# Side-chain changes in a minibinder against a bacterial cupin

The target is a bacterial Cupin 2 domain-containing protein.

Target sequence: MNNSGNLFSAIPGSLPEELFEELMAGQGIKIERIVSKGHASPEGFWYDQPENEWVLVVKGAAKLRLWGEDEPVTLSAGSYINLPAHVKHRVEWTTEEEETIWLAIFY

Starting binder sequence: REREIRRLMSEIERRLAALGREYSQYRTSINLQFYMRPDGKLAAHVRISKTEAEAAYELYRRARQIVKEVLAGQ

This is the structural model for those sequences.
Amino acid sequence: MNNSGNLFSAIPGSLPEELFEELMAGQGIKIERIVSKGHASPEGFWYDQPENEWVLVVKGAAKLRLWGEDEPVTLSAGSYINLPAHVKHRVEWTTEEEETIWLAIFY
Amino acid sequence: REREIRRLMSEIERRLAALGREYSQYRTSINLQFYMRPDGKLAAHVRISKTEAEAAYELYRRARQIVKEVLAGQ
Repeated sequence: MNNSGNLFSAIPGSLPEELFEELMAGQGIKIERIVSKGHASPEGFWYDQPENEWVLVVKGAAKLRLWGEDEPVTLSAGSYINLPAHVKHRVEWTTEEEETIWLAIFY
Repeated sequence: REREIRRLMSEIERRLAALGREYSQYRTSINLQFYMRPDGKLAAHVRISKTEAEAAYELYRRARQIVKEVLAGQ
């Protein structure tokens, strides 16, 4: 039965790229675990998505840049942000000191 | 120039669709977003989510190789 899990488990020892894992998908909702370690959005790339996204940093640290904003949003463990549909954003930085574990809810 | 960009995009879409079918026995989501780099060259952002971490990485590596190969000629 796959109804339970642990966000800190089963993280590969090597993360050449960000790891995205669907934890659950249902009527109008999808939940993903995202694992980063020093990864950032490529130059020129901005996410622009049809879903609303609520995301929590469970562990680690990141800087998220919203389109048109002078300062990035700094996210540490326990920080969350809601990104309404089509709000352009990019991951500017994630720490190399440890894994950054994100819990993302698309709705 | 616009025709060439569309050709490259279509080729990537076609090859990634075929790759996704190869993994159809797994729950797999391949998300592709094209964008222009600051230097004006076409690039592709690929996001792959699956229920198994190891399979996701393998699929991701293969998808990125396809993108690299197709865009190498621009």

All structures here are predictions, and every outcome is computed from the modelled interface rather than measured.

## The binder's second strand and its neighbours

The first variant changes the binder from R to L at position 47 and from I to R at position 48. It ranks far lower than the starting design, which remains the current lead. Binder R47 lies against target F20 and forms a salt bridge with target E32, while I48 only grazes F20. Leucine cannot keep that charge pair, a plausible cost, but the variant has no reliable placement on the target and either mutation could be responsible.

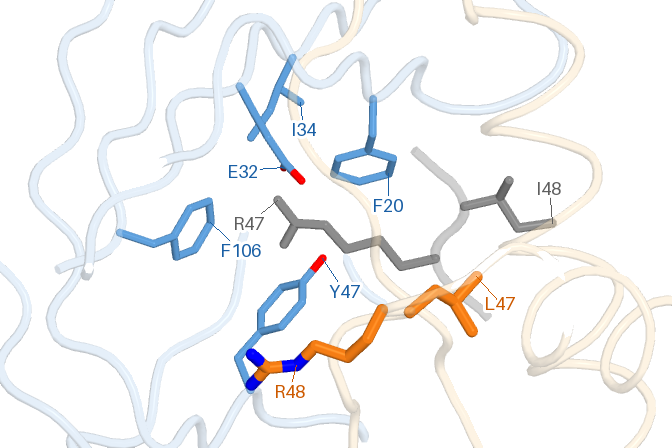
R to L at 47 and I to R at 48, laid onto the earlier pose near target F20 and E32, with old side chains gray, new ones orange and target residues blue. Dashes in these pictures mark polar contacts in a single prediction; a bond that most other predictions lack is treated as absent in the text.

Next come H to V at position 45 and I to Y at position 48, and this variant also ranks far lower. In the current lead, binder H45 nestles against target P42, F45 and Y47. A short, branched valine may be a poor substitute for a flat ring there, or tyrosine may be too bulky at 48. No dependable complex emerges to distinguish these ideas.

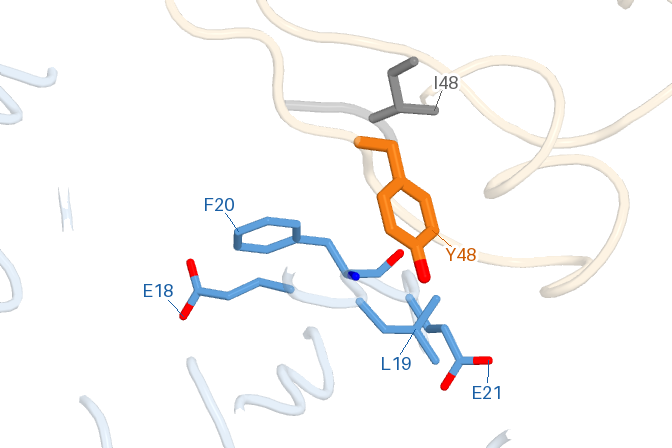
I to Y at 48, laid onto the earlier pose beside target E18, L19, F20 and E21.

With K to A at position 50 and R to I at position 64, the design ranks far higher and becomes the current lead. Binder K50 only brushes target F20, E21 and E22, whereas A50 makes a backbone-to-backbone hydrogen bond with E22. Binder R27, already salt-bridged to E22, now rests against it too. Removing the long lysine may let the two strands meet more closely. Neither residue at 64 holds a steady target contact, though that does not exclude an indirect contribution.

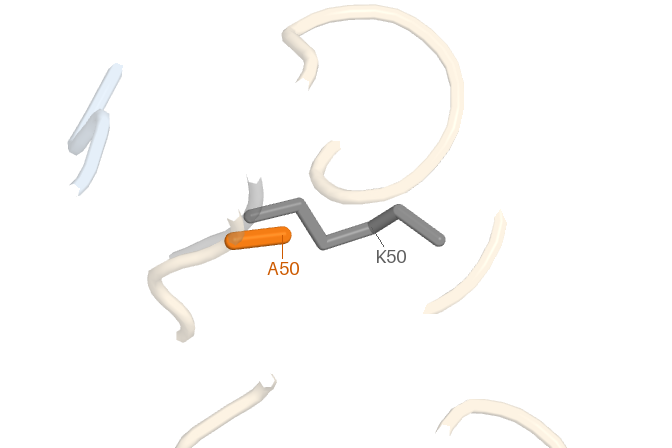
K to A at 50, with no target residue near enough to be drawn.

Combining H to A at position 45 with A to L at position 53 gives a far lower rank. Alanine removes the ring that meets target P42, F45 and Y47, and leucine adds bulk where binder A53 already touches target L19. The variant cannot be placed with confidence, so a cavity at one site and crowding at the other both remain possible.

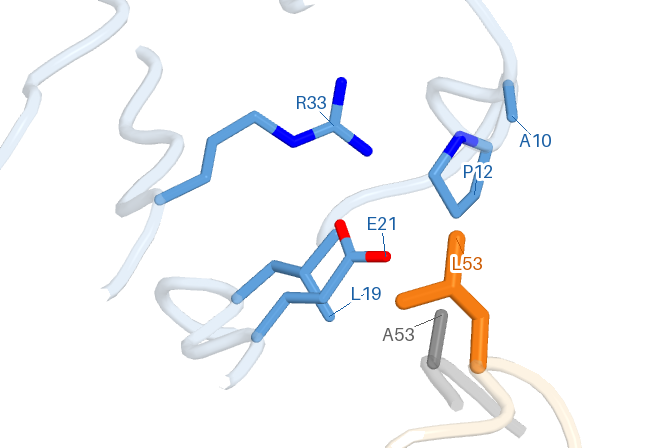
A to L at 53, among target A10, P12, L19, E21 and R33.

## The second helix and the target loop it faces

The variant with Y to L at position 57 and Y to N at position 60 ranks higher and takes over as the current lead. Binder Y57 covers target L15, P16, E17 and L19 and hydrogen-bonds to the E17 backbone. Leucine gives up that bond and settles against target P12, L15 and L19, a nonpolar group suited to its side chain. Binder Y60 leans on target E17, while N60 only skims E17 and F20.

Elsewhere, binder T51 now meets target E22, binder E54 reaches target P12, and binder I64 contacts target E17. This suggests that the helix seats differently without its two large rings, although the gain belongs to the pair of mutations.

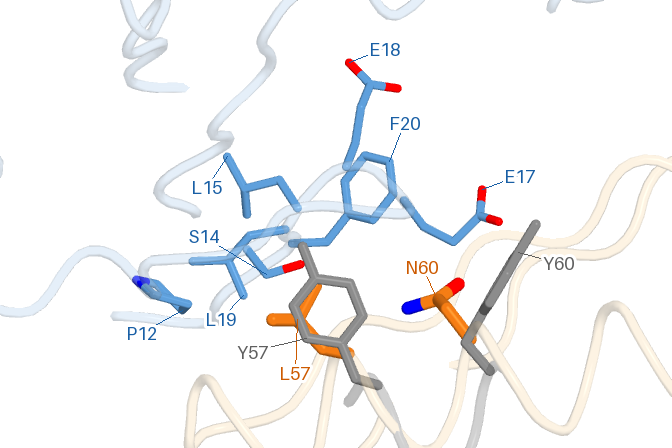
Y to L at 57 and Y to N at 60, facing target P12, L15, E17, L19 and F20.

I to A at position 48 and R to M at position 61 together rank higher again, and both are carried into the current lead. Position 48 still just grazes target F20. Binder R61 has no lasting contact, but M61 lies along target P16 and E17, where its flexible nonpolar chain can cover the proline ring and the glutamate's carbons. Binder N60 also gains contact with F20 and a hydrogen bond to the target E18 backbone.

These gains apparently outweigh the loss of hydrogen bonds from binder S29 to target K30 and binder S49 to target E32, and of the contact between binder L57 and target L19. Neither mutation is tested alone.

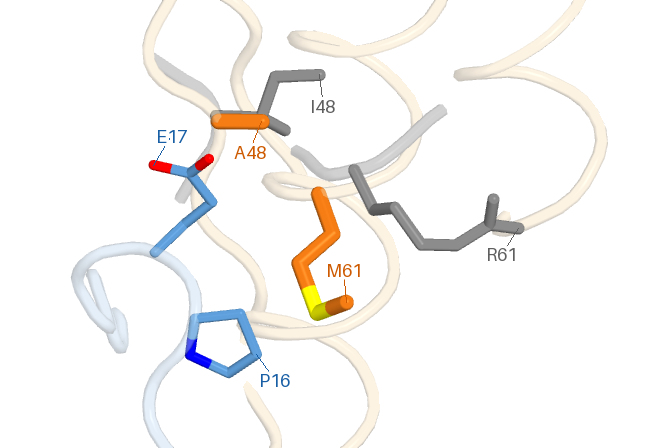
R to M at 61 and I to A at 48, with target P16 and E17.

## Around the turn from strand to helix

Changing T to M at position 51 and A to Y at position 53 lowers the rank. Binder residue 51 leaves target E22 for target M1. Binder Y53 keeps the contact with target L19, adds A10 and P12, and hydrogen-bonds to the A10 backbone. Further along the helix, however, binder E54, L57 and M61 lose target P12, L15 and P16, respectively. The tyrosine may win its contacts by displacing its neighbours.

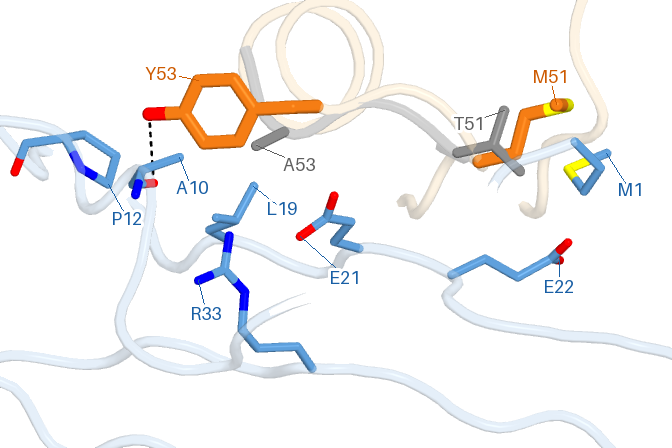
A to Y at 53 and T to M at 51, with target M1, A10, P12, L19 and E22.

A variant carrying S to M at position 49 and T to H at position 51 ranks far lower. In the current lead, binder S49 sits against target F20 and binder T51 against target E22. Both replacements are larger and might hold the strands apart, but there is no trustworthy pose in which to check this.

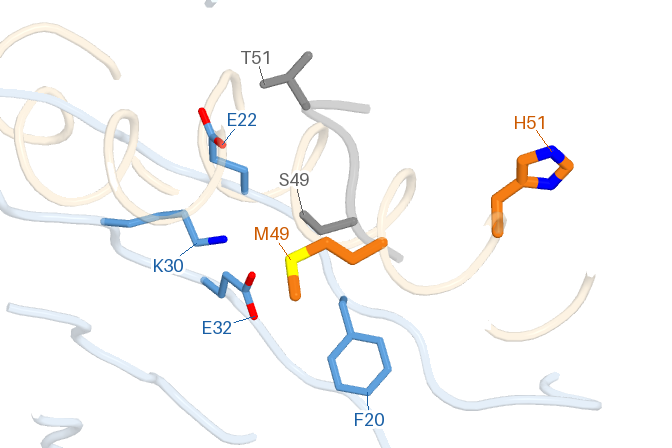
S to M at 49 and T to H at 51, laid onto the earlier pose near target F20, E22, K30 and E32.

## The first strand and the binder's loops

Q to Y at position 33, paired with A to M at position 56, ranks far lower than the current lead. Binder Q33 touches target F45 and hydrogen-bonds to the backbone of W46 and D48; tyrosine keeps F45 and trades those bonds for contact with target Y47. Binder M56 presses on target L19 and F20, which alanine scarcely reaches. Meanwhile, binder N60 loses F20 and binder M61 loses target E17, so added bulk may be disturbing the helix.

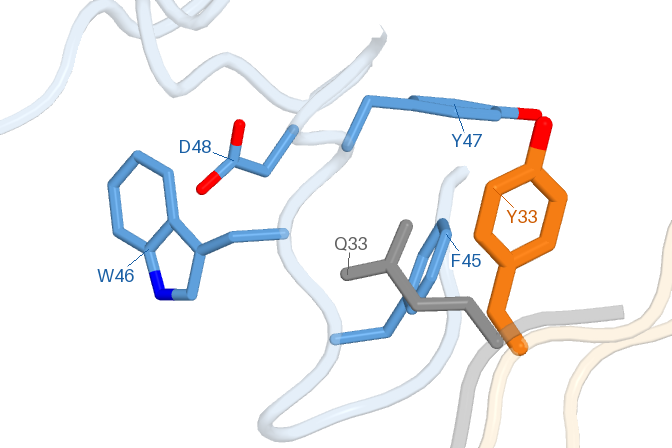
Q to Y at 33, beside target F45, W46, Y47 and D48.

The rank is about the same after A to S at position 50 and T to N at position 51, so the current lead stays. By now binder A50 makes backbone hydrogen bonds with both target F20 and E22, and serine preserves them, as one might expect of main-chain pairing. Binder N51 only brushes target E21 and E22, and binder E54 loses target P12, at little apparent cost.

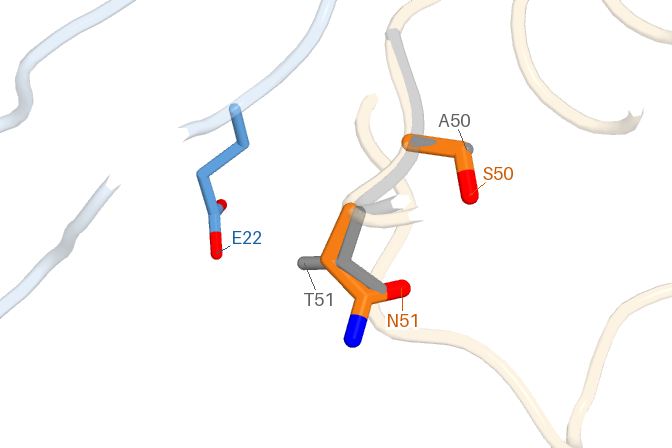
A to S at 50 and T to N at 51, next to target E22.

Mutating R to G at position 27 and A to E at position 48 sends the design far lower. Glycine gives up both the packing and the salt bridge with target E22, while binder E48, like alanine, hardly meets target F20. The whole pose shifts, with binder Q33 losing its hydrogen bonds to the target backbone and binder Y35 leaving target G44. R27 may be an anchor, though a new negative charge near this acidic target could also matter.

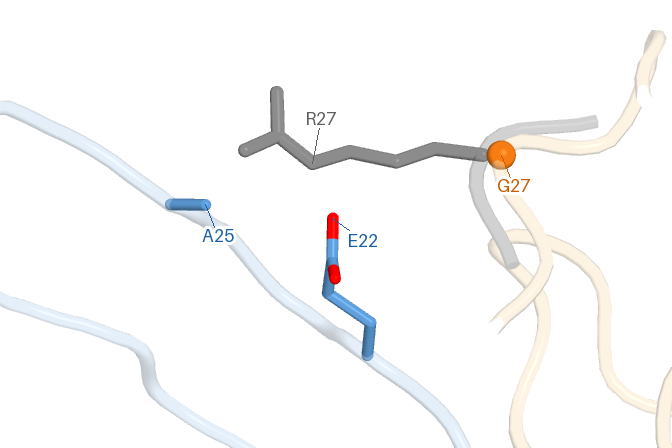
R to G at 27, with target E22 and A25.

## The surface around target F20

N to F at position 60 and I to V at position 64 produce a far lower rank. Binder F60 contacts target E17, E18 and F20, but its ring cannot replace the asparagine's hydrogen bond to the E18 backbone. The shorter V64 all but loses E17. Binder S49 regains its bond to target E32, evidently without making up for the changes on the helix.

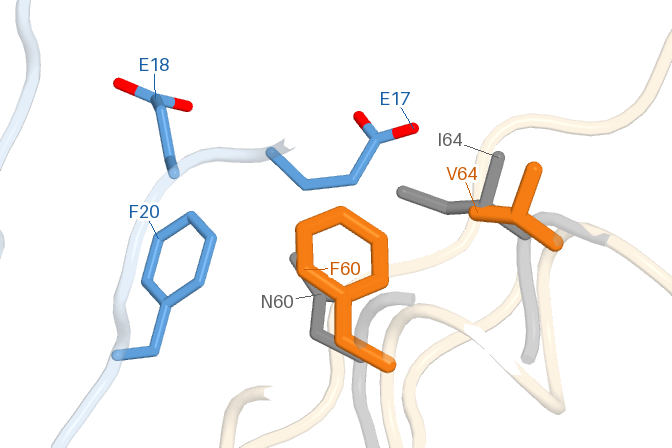
N to F at 60 and I to V at 64, against target E17, E18 and F20.

The next variant, S to V at position 49 with M to R at position 61, ranks far lower too. It has no reliable pose, so only the old contacts are available: binder S49 on target F20, and binder M61 on target P16 and E17. Earlier leads dock with arginine at 61, which casts more suspicion on the branched, nonpolar valine.

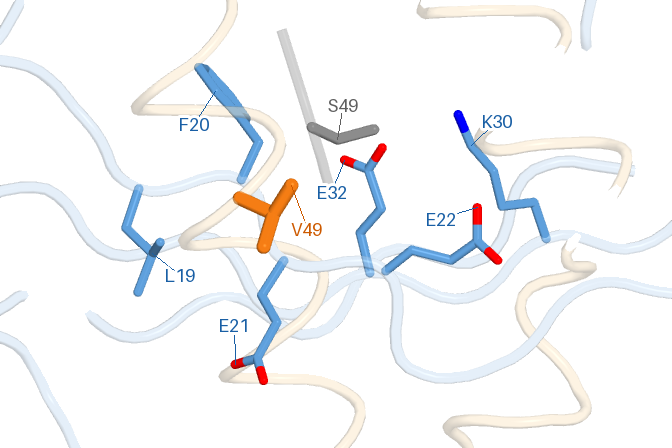
S to V at 49, laid onto the earlier pose among target F20, E22, K30 and E32.

With R to L at position 27 and A to V at position 56, the rank is again far lower. Leucine makes no steady contact, so the salt bridge to target E22 disappears, although binder T28 moves against that residue. Binder V56 engages target L19, while binder T51 and E54 lose their contacts. The result fits a need for arginine at 27, but equally a need for a small residue at 56.

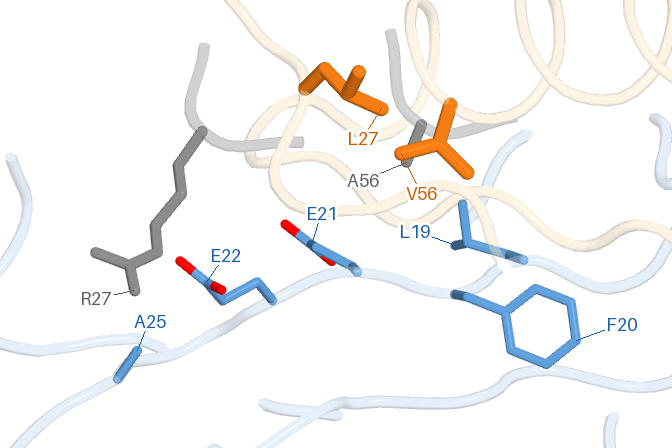
A to V at 56 and R to L at 27, with target L19, F20, E22 and A25.

## The target's aromatic loop and charged strands

Q to A at position 33 and T to N at position 51 leave the rank essentially unchanged, and neither is kept. Binder A33 retains only a trace of contact with target F45 and no hydrogen bonds to W46 or D48, while binder N51 just skims target E22. Those bonds therefore look dispensable. Their loss alone is unlikely to explain the earlier fall with Y33 and M56, making bulk the more plausible cause there.

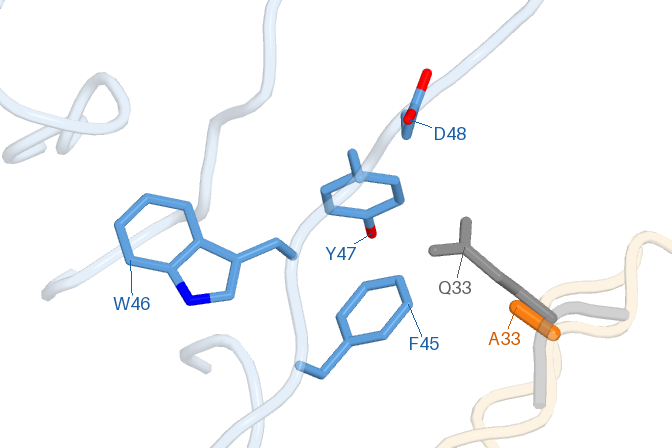
Q to A at 33, facing target F45, W46, Y47 and D48.

The combination of S to E at position 49 and A to R at position 53 ranks far lower. Each new side chain finds a salt bridge, binder E49 with target K30 and binder R53 with target E21. Yet E49 also lies near the negative target E22 and E32, and R53 near the positive target R33. Binder E54 and L57 lose target P12 and L15 as well. On this surface of mixed charges, repulsion and crowding probably outweigh the new pairings.

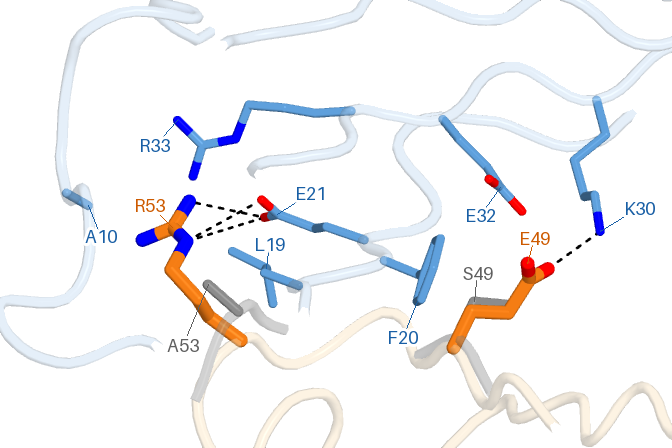
A to R at 53 and S to E at 49, among target F20, E21, K30, E32 and R33.

A to R at position 50 with M to K at position 61 ranks about level with the current lead, which is retained. Binder R50 keeps the backbone bond to target E22, though not the one to F20, and binder K61 covers target P16 and E17, presumably using its hydrocarbon stem. Binder S29 and S49 recover their hydrogen bonds. Since a long basic residue fits at 50 here, small size alone is a doubtful explanation for the earlier gain with A50 and I64.

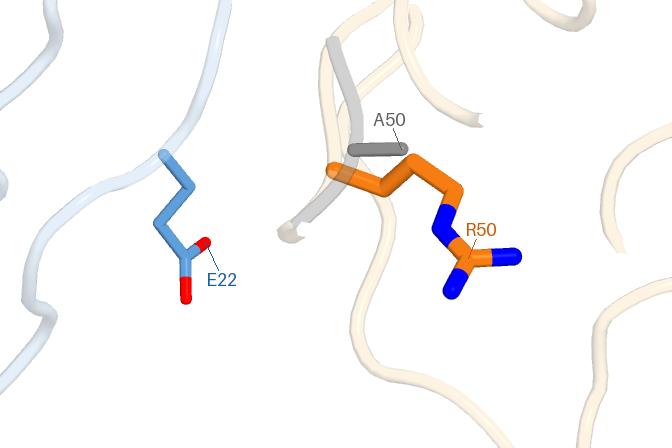
A to R at 50, beside target E22.

Q to N at position 33 and T to N at position 51 also rank about the same and are not carried forward. The shorter binder N33 still rests on target F45 but makes neither hydrogen bond to the target backbone, and binder N51 only grazes target E21 and E22. As with alanine at 33, the missing bonds seem to matter little.

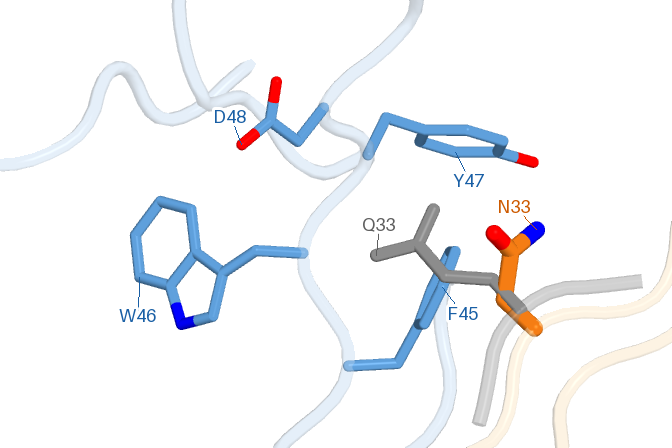
Q to N at 33, near target F45, W46, Y47 and D48.

## The whole interface

The best design overall ranks far higher than the start and has a confidently predicted interface. It carries I to A at position 48, K to A at 50, Y to L at 57, Y to N at 60, R to M at 61 and R to I at 64.

Final binder sequence: REREIRRLMSEIERRLAALGREYSQYRTSINLQFYMRPDGKLAAHVRASATEAEAALELNMRAIQIVKEVLAGQ

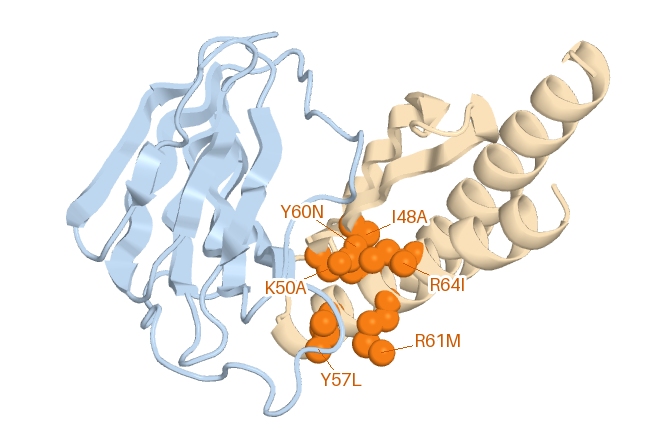
The final complex, with the target pale blue, the binder pale orange and side chains that differ from the start as orange spheres.

The predictions favor a binder strand that pairs with the backbone of target F20 and E22 through position 50, where alanine, serine and arginine are all accommodated. Around it, they favor binder R27 opposite target E22, binder R47 across target F20 and E32, and binder H45 against target P42, F45 and Y47. Every variant replacing one of these three ranks far lower, though always with a second mutation present.

Along the helix, the preferred pattern is leucine at 57 against target P12 and L15, asparagine at 60 bonding to the target E18 backbone, methionine or lysine at 61 over target P16 and E17, and isoleucine at 64 beside E17. Binder position 33 tolerates alanine or asparagine, and 51 tolerates asparagine.

The predictions also favor keeping binder positions 49, 53 and 56 small, since every variant enlarging one ranks lower, even when it adds contacts. They argue against extra bulk beside target L19 and F20, and against new charges that reach a partner only by approaching a like charge.